Interviewer: The target is an EscG/YscG/SsaH family type III secretion needle co-chaperone: MNLLDFSMRQLIIESGLAAVNNGLYIQAEAIRHVLPYLTENESACNIIDATILIGMNNLYLAEEKLQSDKSPEAELLKQFIEYITISNN

The starting design is a 74-residue minibinder: MESLEEMRERMLKLAFKILFGGNSDEEDKKELYALAAEYLAEGEDEEDLDEDEKMEVIAKKAVVIFIVYYASNN

The predicted pose of the binder on its target:
């Protein structure tokens, strides 16, 4: 990790969020696949990944990423997925 | 004087009101943007955080930024 400064890893993650928020799904997907190399924190990695997936409307895979995570962030995202699902139906 | 966690909770409550509360107006969105700007500008004391803790902060901010974005576009 010394080759990538922490601020650079943060910028890459923020670029993934910006990409999905602007409809750049190919770019967001590419960033999703590098996430595991940016951190060893599995929970944080899965939360960021699920956030991008929700933005890409891949609610099923997002929920799978959060399945066993009981952190406040994961619970919030699961609740958010539920609201989106109900509102779309 | 308000903690980052308190700001985060206020932002999320407001975003859910905008998206799902059915009783929102332009002032609610304006307040949400102001809170989000304050939250993002609030300095983290990263000298005291290890890499694992810093990444957890990034994840928390990612969720908030996404929800604010979603609320403003829906």
């Amino acid at each position: 990790m010394n080759l990538l400064d922490f601020s650079m890893r943060q910028l890459i993650i923020e670029s993934g969020l910006a990409a999905v928020n602007n409809g750049l799904y190919i770019q967001a997907e590419a960033i999703r696949h590098v996430l595991p190399y940016l951190t060893e924190n599995e929970s944080a990695c899965n939360i960021i990944d699920a956030t991008i997936l929700i933005g890409m409307n891949n609610l099923y895979l997002a929920e799978e990423k959060l399945q066993s995570d009981k952190s406040p962030e994961a619970e919030l995202l699961k609740q958010f997925i539920e609201y989106i699902t109900i509102s779309n139906n | 004087m308000e903690s980052l966690e308190e700001m985060r909770e206020r932002m999320l409550k407001l975003a859910f009101k905008i998206l799902f509360g059915g009783n929102s107006d332009e002032e609610d969105k304006k307040e949400l943007y102001a809170l989000a700007a304050e939250y993002l500008a609030e300095g983290e004391d990263e000298e005291d955080l290890d890499e694992d803790e810093k990444m957890e902060v990034i994840a928390k901010k990612a969720v908030v930024i996404f929800i604010v974005y979603y609320a403003s576009n829906n």

Where do they meet?

Designer: Binder helix 3 lies along a mostly helical, hydrophobic target surface that includes F6, I13, L17, A44 and I48. Binder helix 1 covers target L76, F80 and Y83, while target R9, N41 and E73 offer polar partners. Every structure and effect here is predicted, with no measurements behind it. Each trial mutates the best binder so far, the template.

Interviewer: Binder M55 rests against target F6, I13, T39 and A44. In which direction does M55T push predicted binding?

Designer: Sharply downward. No reliable bound arrangement emerges. Threonine is probably too short to fill methionine's space.

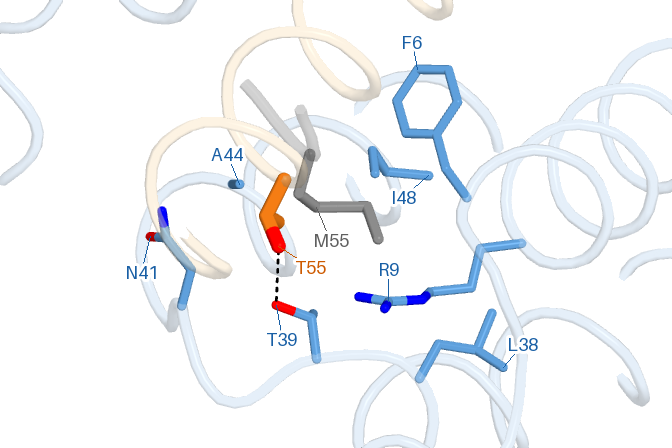
M55T near target F6, I48 and A44, with the old side chain gray, the new one orange and target residues blue. Dashes in these pictures mark polar contacts in a single prediction; the discussion ignores those that don't recur across predictions.

Interviewer: Binder E51 touches target F6 and pairs with R9, while binder K60 meets target E73. Would E51W+K60N be expected to bind less well than the template?

Designer: Yes, far less well, and its placement is uncertain. Losing two complementary charges may matter, but neither mutation is isolated.

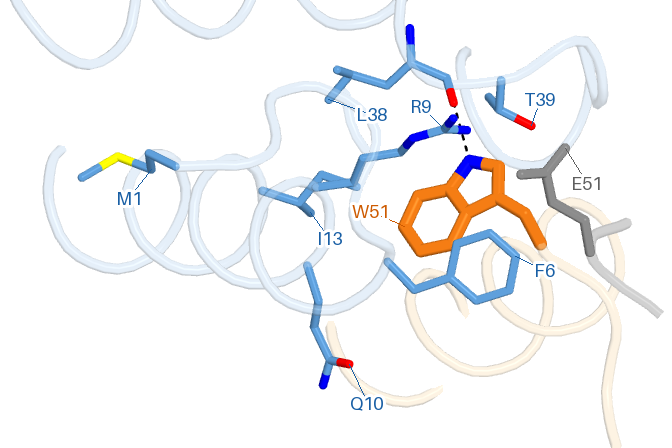
E51W beside target F6 and R9.

Interviewer: Binder F20 touches target F80 and Y83, and binder A59 faces target A44, I47 and I48. Does F20I+A59S retain less predicted affinity?

Designer: Yes, it retains less. Binder I20 loses target F80, and serine brings a hydroxyl into alanine's hydrophobic surroundings. Either could outweigh a new hydrogen bond from the binder's L19 backbone to target Y83.

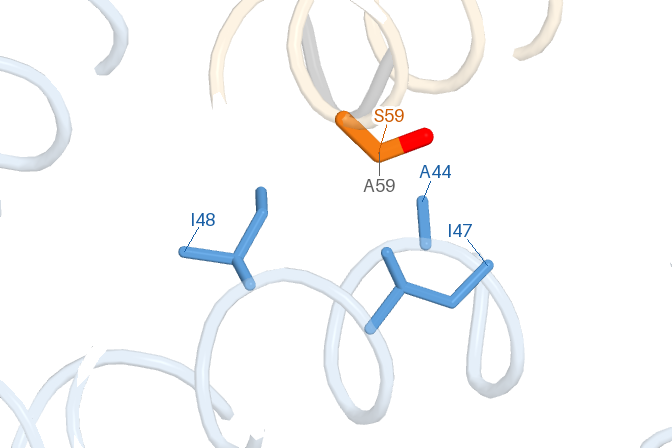
A59S beside target A44, I47 and I48.

Interviewer: E51D+F66L changes the partner of target R9 and a ring touching target T51, I54, G55 and F80. Variant and template bind about equally in the prediction: true or false?

Designer: True, so the template stays. Aspartate keeps the salt bridge, leucine keeps most of the ring's contacts, and binder Y70 reaches target I54, perhaps compensating for the smaller side chains.

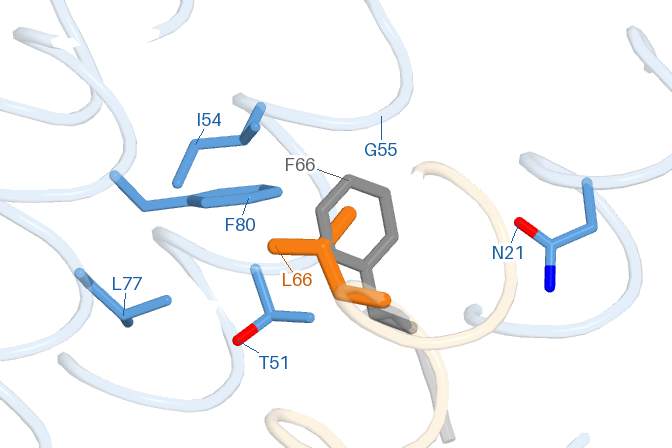
F66L among target T51, I54, G55 and F80.

Interviewer: Binder A62 touches target L17. Which way does A62V move modelled binding?

Designer: Upward, and A62V joins the template. Valine also reaches target T51, binder I65 and F66 gain target L17, and binder F20 gains target I84. The extra methyl groups probably fill a hydrophobic gap.

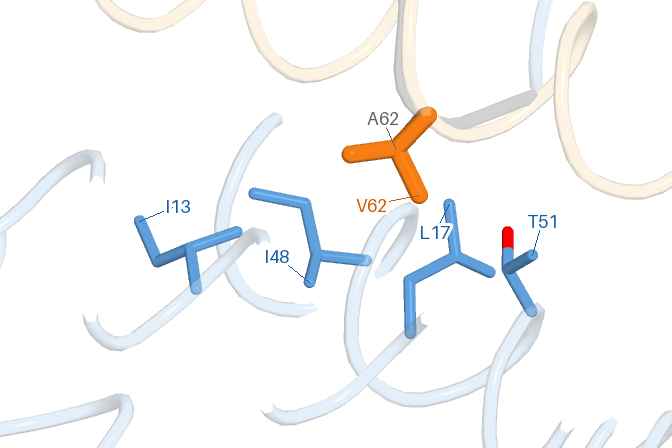
A62V beside target L17 and T51.

Interviewer: Binder I58 lies against target F6, Q10 and I13. Would I58V be predicted to bind less well?

Designer: No, about as well. Valine keeps the same partners, so the missing methyl seems dispensable. The template keeps isoleucine.

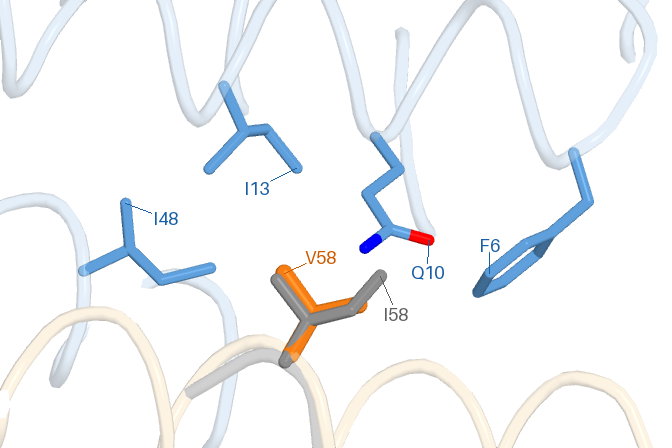
I58V beside target F6, Q10 and I13.

Interviewer: M55W replaces the methionine lying against target F6, I13, T39 and A44. Does it retain less computed affinity?

Designer: No, about the same, and it is not kept. Tryptophan trades target A44 for R9 and N41 and hydrogen-bonds to T39, while binder E56 loses its bond to target N41. Gains and losses may cancel.

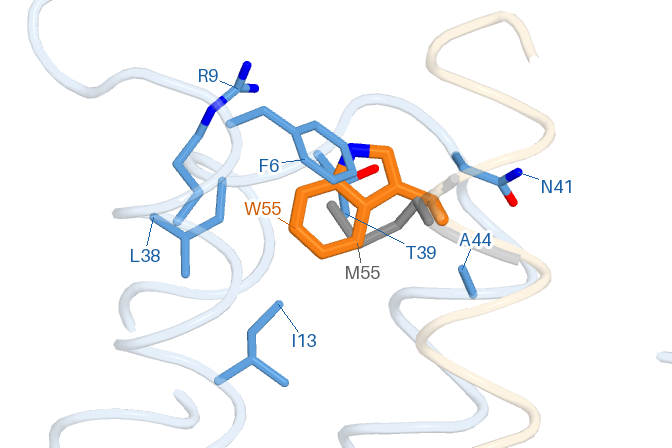
M55W among target F6, R9, T39 and N41.

Interviewer: K60H replaces the lysine beside target E73. Predicted binding stays about equal: true or false?

Designer: False; it binds worse. Histidine hydrogen-bonds to target E73 but is mostly uncharged, so it probably offers the acid less attraction than lysine does.

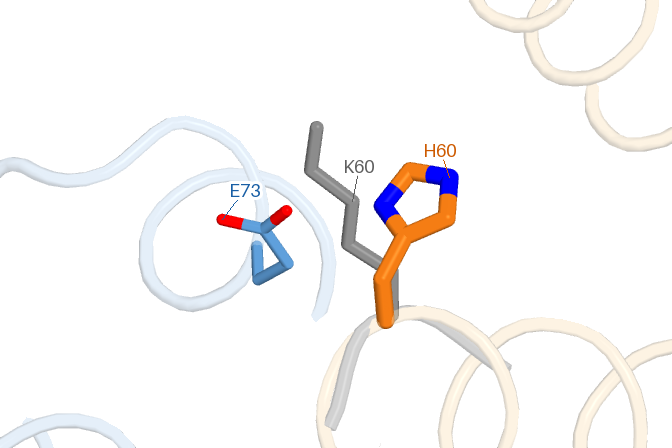
K60H beside target E73.

Interviewer: Binder E56 hydrogen-bonds to target N41, and binder K60 touches target E73. Where does E56L+K60Y push predicted binding?

Designer: Downward. Leucine touches target N41 and A44 without the hydrogen bond, and tyrosine meets E73 without a charge. Losing the positive charge is a plausible cause, though the mutations are not separated.

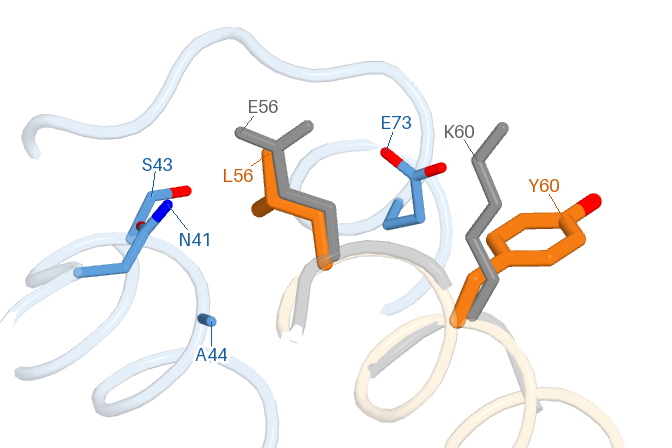
E56L+K60Y near target N41, A44 and E73.

Interviewer: Binder L19 touches target F80, and binder A59 sits against target A44, I47 and I48. Would L19Y+A59M be expected to bind less well?

Designer: Yes, less well. Both keep their partners and methionine also reaches target E73, but binder F16 loses target F80 and Y83. Added bulk at either position may displace helix 1.

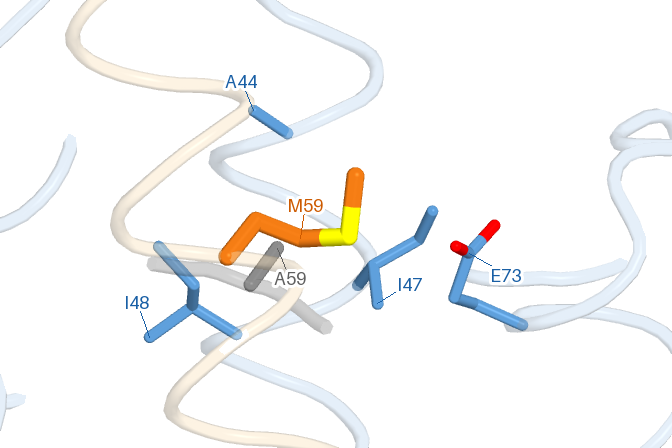
A59M among target A44, I47, I48 and E73.

Interviewer: Binder I67 touches target L76 and F80, and binder Y70 covers target F80 and I84. Does I67F+Y70A retain less predicted affinity?

Designer: No, about the same, so the template stands. Phenylalanine adds target L77, while alanine makes no lasting contact. One ring's arrival may offset the other's removal.

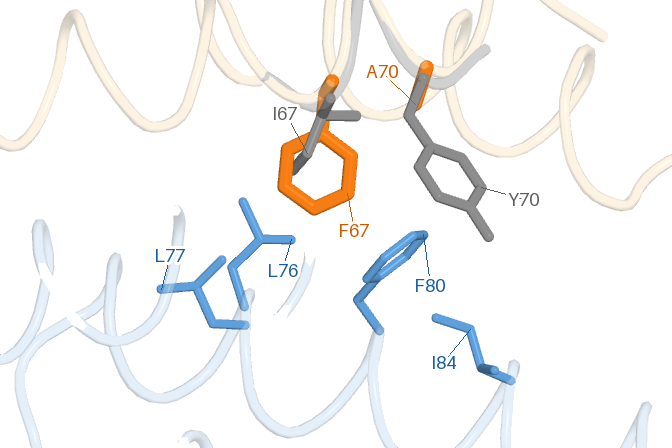
I67F+Y70A near target L76, L77, F80 and I84.

Interviewer: I58V+K60R changes the residue against target F6, Q10 and I13 and the one beside E73. Modelled binding roughly matches the template's: true or false?

Designer: True, and neither mutation is adopted here. Both keep their contacts, consistent with valine preserving hydrophobicity and arginine preserving charge.

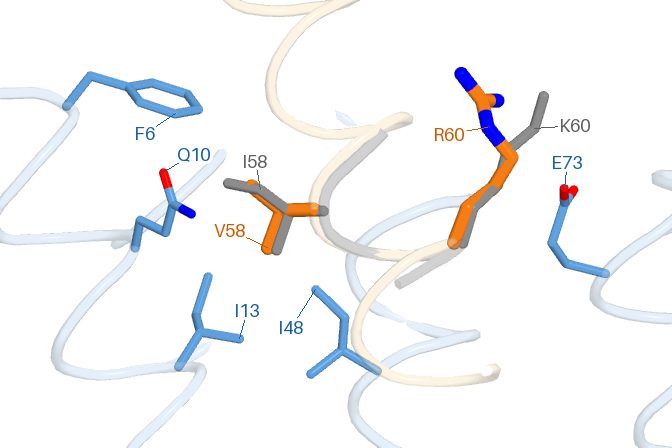
I58V+K60R near target F6, Q10, I13 and E73.

Interviewer: K60I also replaces the lysine touching target E73. In which direction does it push computed binding?

Designer: Downward. Isoleucine still touches target E73 but cannot complement its charge, which may explain the drop. Helix 1 contacts also shift, with binder F16 losing target F80 and Y83.

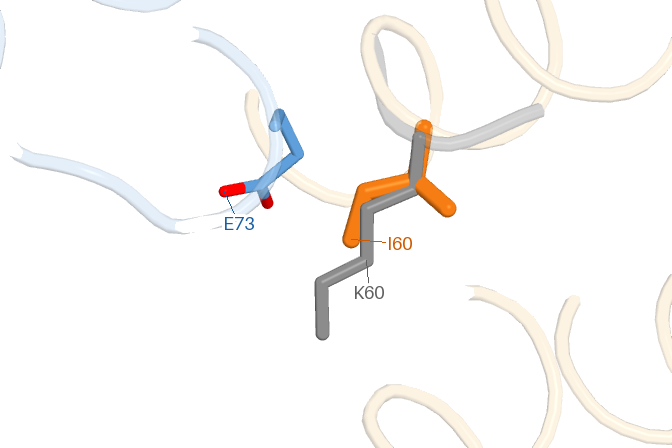
K60I beside target E73.

Interviewer: E56M replaces a glutamate that hydrogen-bonds to target N41. Would it be predicted to bind less well?

Designer: No, about as well, and it is not carried forward. Methionine lies against target S43, A44 and I47, perhaps making up for the lost bond.

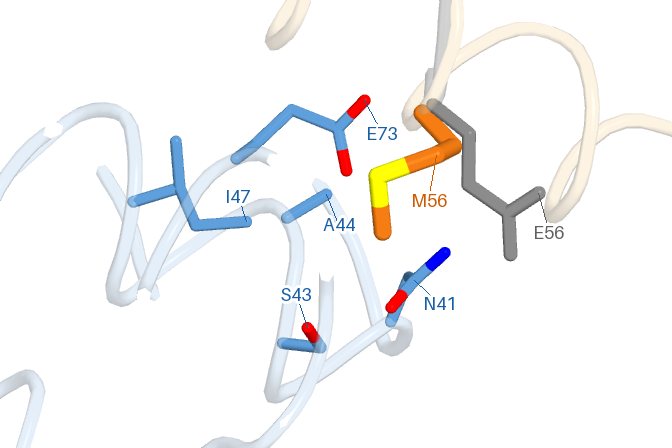
E56M near target N41, S43, A44 and I47.

Interviewer: Binder D52 hydrogen-bonds to target N41 through backbone and side chain, and binder M55 contacts target F6, I13, T39 and A44. Does D52S+M55G retain less modelled affinity?

Designer: Yes, far less. Serine preserves the hydrogen bonds, but glycine only grazes target T39 and A44. Given M55T, lost packing is the likelier cause, and glycine can also destabilize a helix.

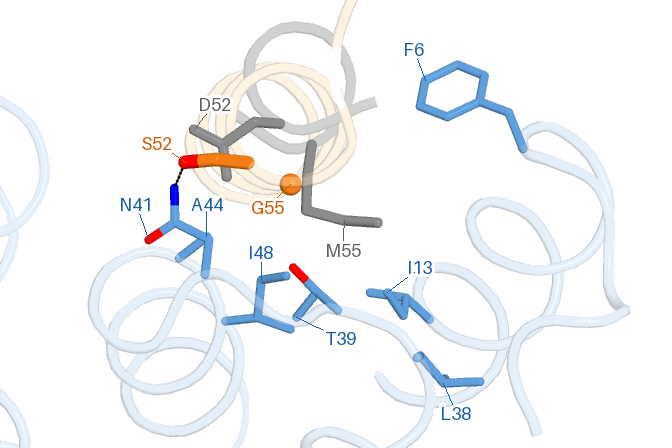
D52S+M55G near target F6, I13, T39, N41 and A44.

Interviewer: Binder K60 touches target E73, while binder K61 has no stable target contact. K60R+K61R and the template have about equal predicted binding: true or false?

Designer: False; the variant binds far better in the prediction and becomes the template. Binder R60 forms a salt bridge with target E73, and binder R61 brushes target Q10. In helix 1, R8 gains target P72 and binder L12 gains target Q79 and F80. K60R brings no gain alongside I58V, so the credit stays with the pair.

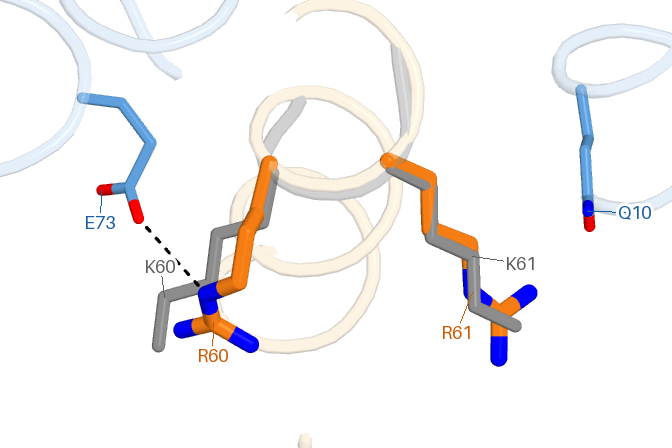
K60R+K61R near target Q10 and E73.

Interviewer: Binder E51 meets target F6 and R9, and binder F66 contacts target L17, T51, I54, G55 and F80. Which way does E51D+F66W move predicted binding?

Designer: Steeply downward. Aspartate keeps the salt bridge but loses target F6, tryptophan keeps the ring's partners, and helix 1 sheds some contacts. That hardly explains so large a drop. Since E51D is tolerated alongside F66L, crowding by tryptophan is a reasonable guess.

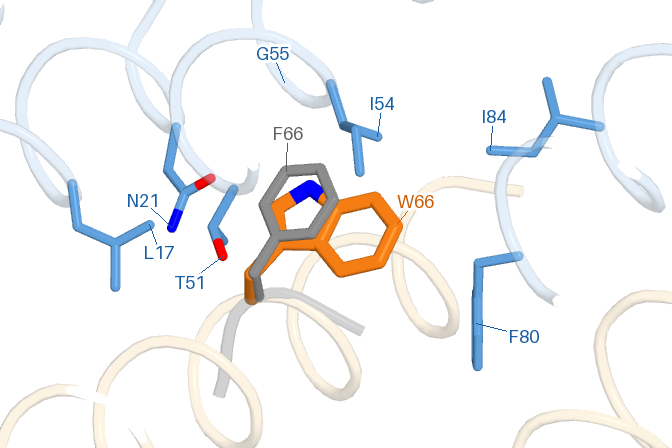
F66W among target L17, T51, I54, G55 and F80.

Interviewer: Binder R8 rests on target P72 and L76, while binder L19 now only skims target F80. Would R8A+L19S be expected to bind less well?

Designer: Yes, less well. Alanine scarcely reaches target L76, serine has no lasting partner, and the template's hydrogen bond between binder Y39 and target E73 disappears. Either shortening could loosen helix 1's hold.

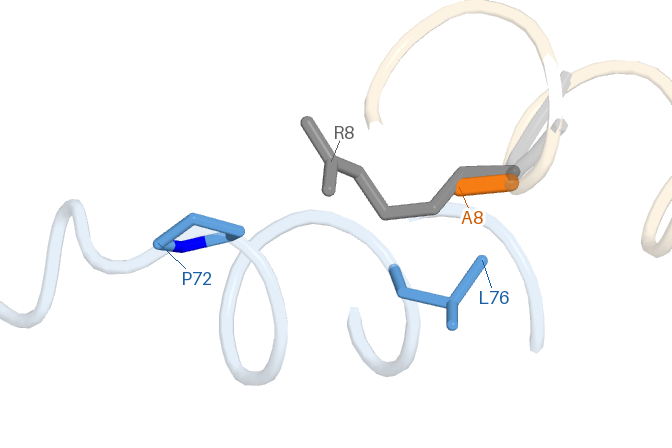
R8A beside target P72 and L76.

Interviewer: Binder L12 sits among target L76, Q79, F80 and Y83. Does L12Y retain less computed affinity?

Designer: Yes, it retains less. Tyrosine lies against target P72, E73 and L76, hydrogen-bonding to E73, and binder R8 swaps its packing for a salt bridge to that same acid. These polar links apparently fail to repay the lost hydrophobic contacts.

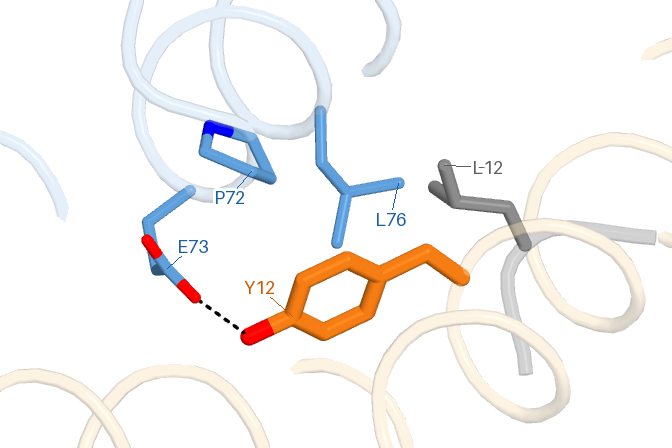
L12Y near target P72, E73 and L76, with the old binder laid onto the new pose.

Interviewer: Which design comes out best overall?

Designer: The one carrying A62V+K60R+K61R, predicted to bind far better than the start, with a confidently modelled interface: MESLEEMRERMLKLAFKILFGGNSDEEDKKELYALAAEYLAEGEDEEDLDEDEKMEVIARRVVVIFIVYYASNN

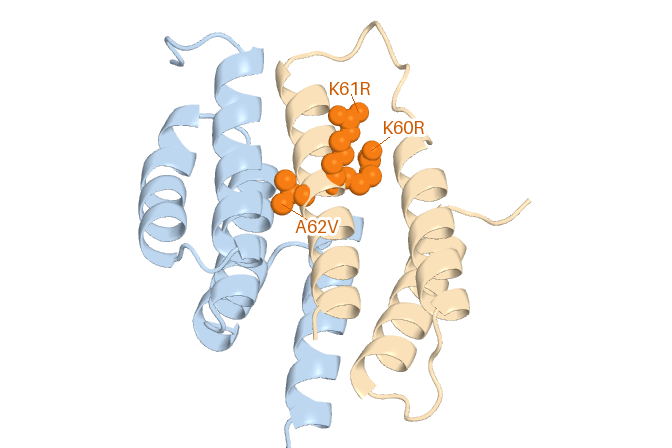
The final complex, target pale blue and binder pale orange, with side chains that differ from the start as orange spheres.

Interviewer: What does this target want from a binder?

Designer: The predictions favor a closely fitted hydrophobic face on binder helix 3. That means methionine or tryptophan at 55 against target F6 and I13, isoleucine or valine at 58, and valine at 62 against target L17 and T51. Alanine at binder 59 and phenylalanine or leucine at 66 also seem suitable, though that evidence comes from paired mutations. On helix 1, leucine at 12 suits the patch around target L76 and F80.

Around that core, they favor a positive residue at binder 60 facing target E73, best as arginine together with arginine at 61. The best design also keeps an acid at 51 for target R9 and hydrogen bonds from 52 to target N41, while position 56 tolerates methionine.

They disfavor small residues at binder 55, uncharged ones at 60 and tyrosine at 12. Less certainly, they argue against tryptophan at 66, serine or methionine at 59, and shortening 8 and 19 together.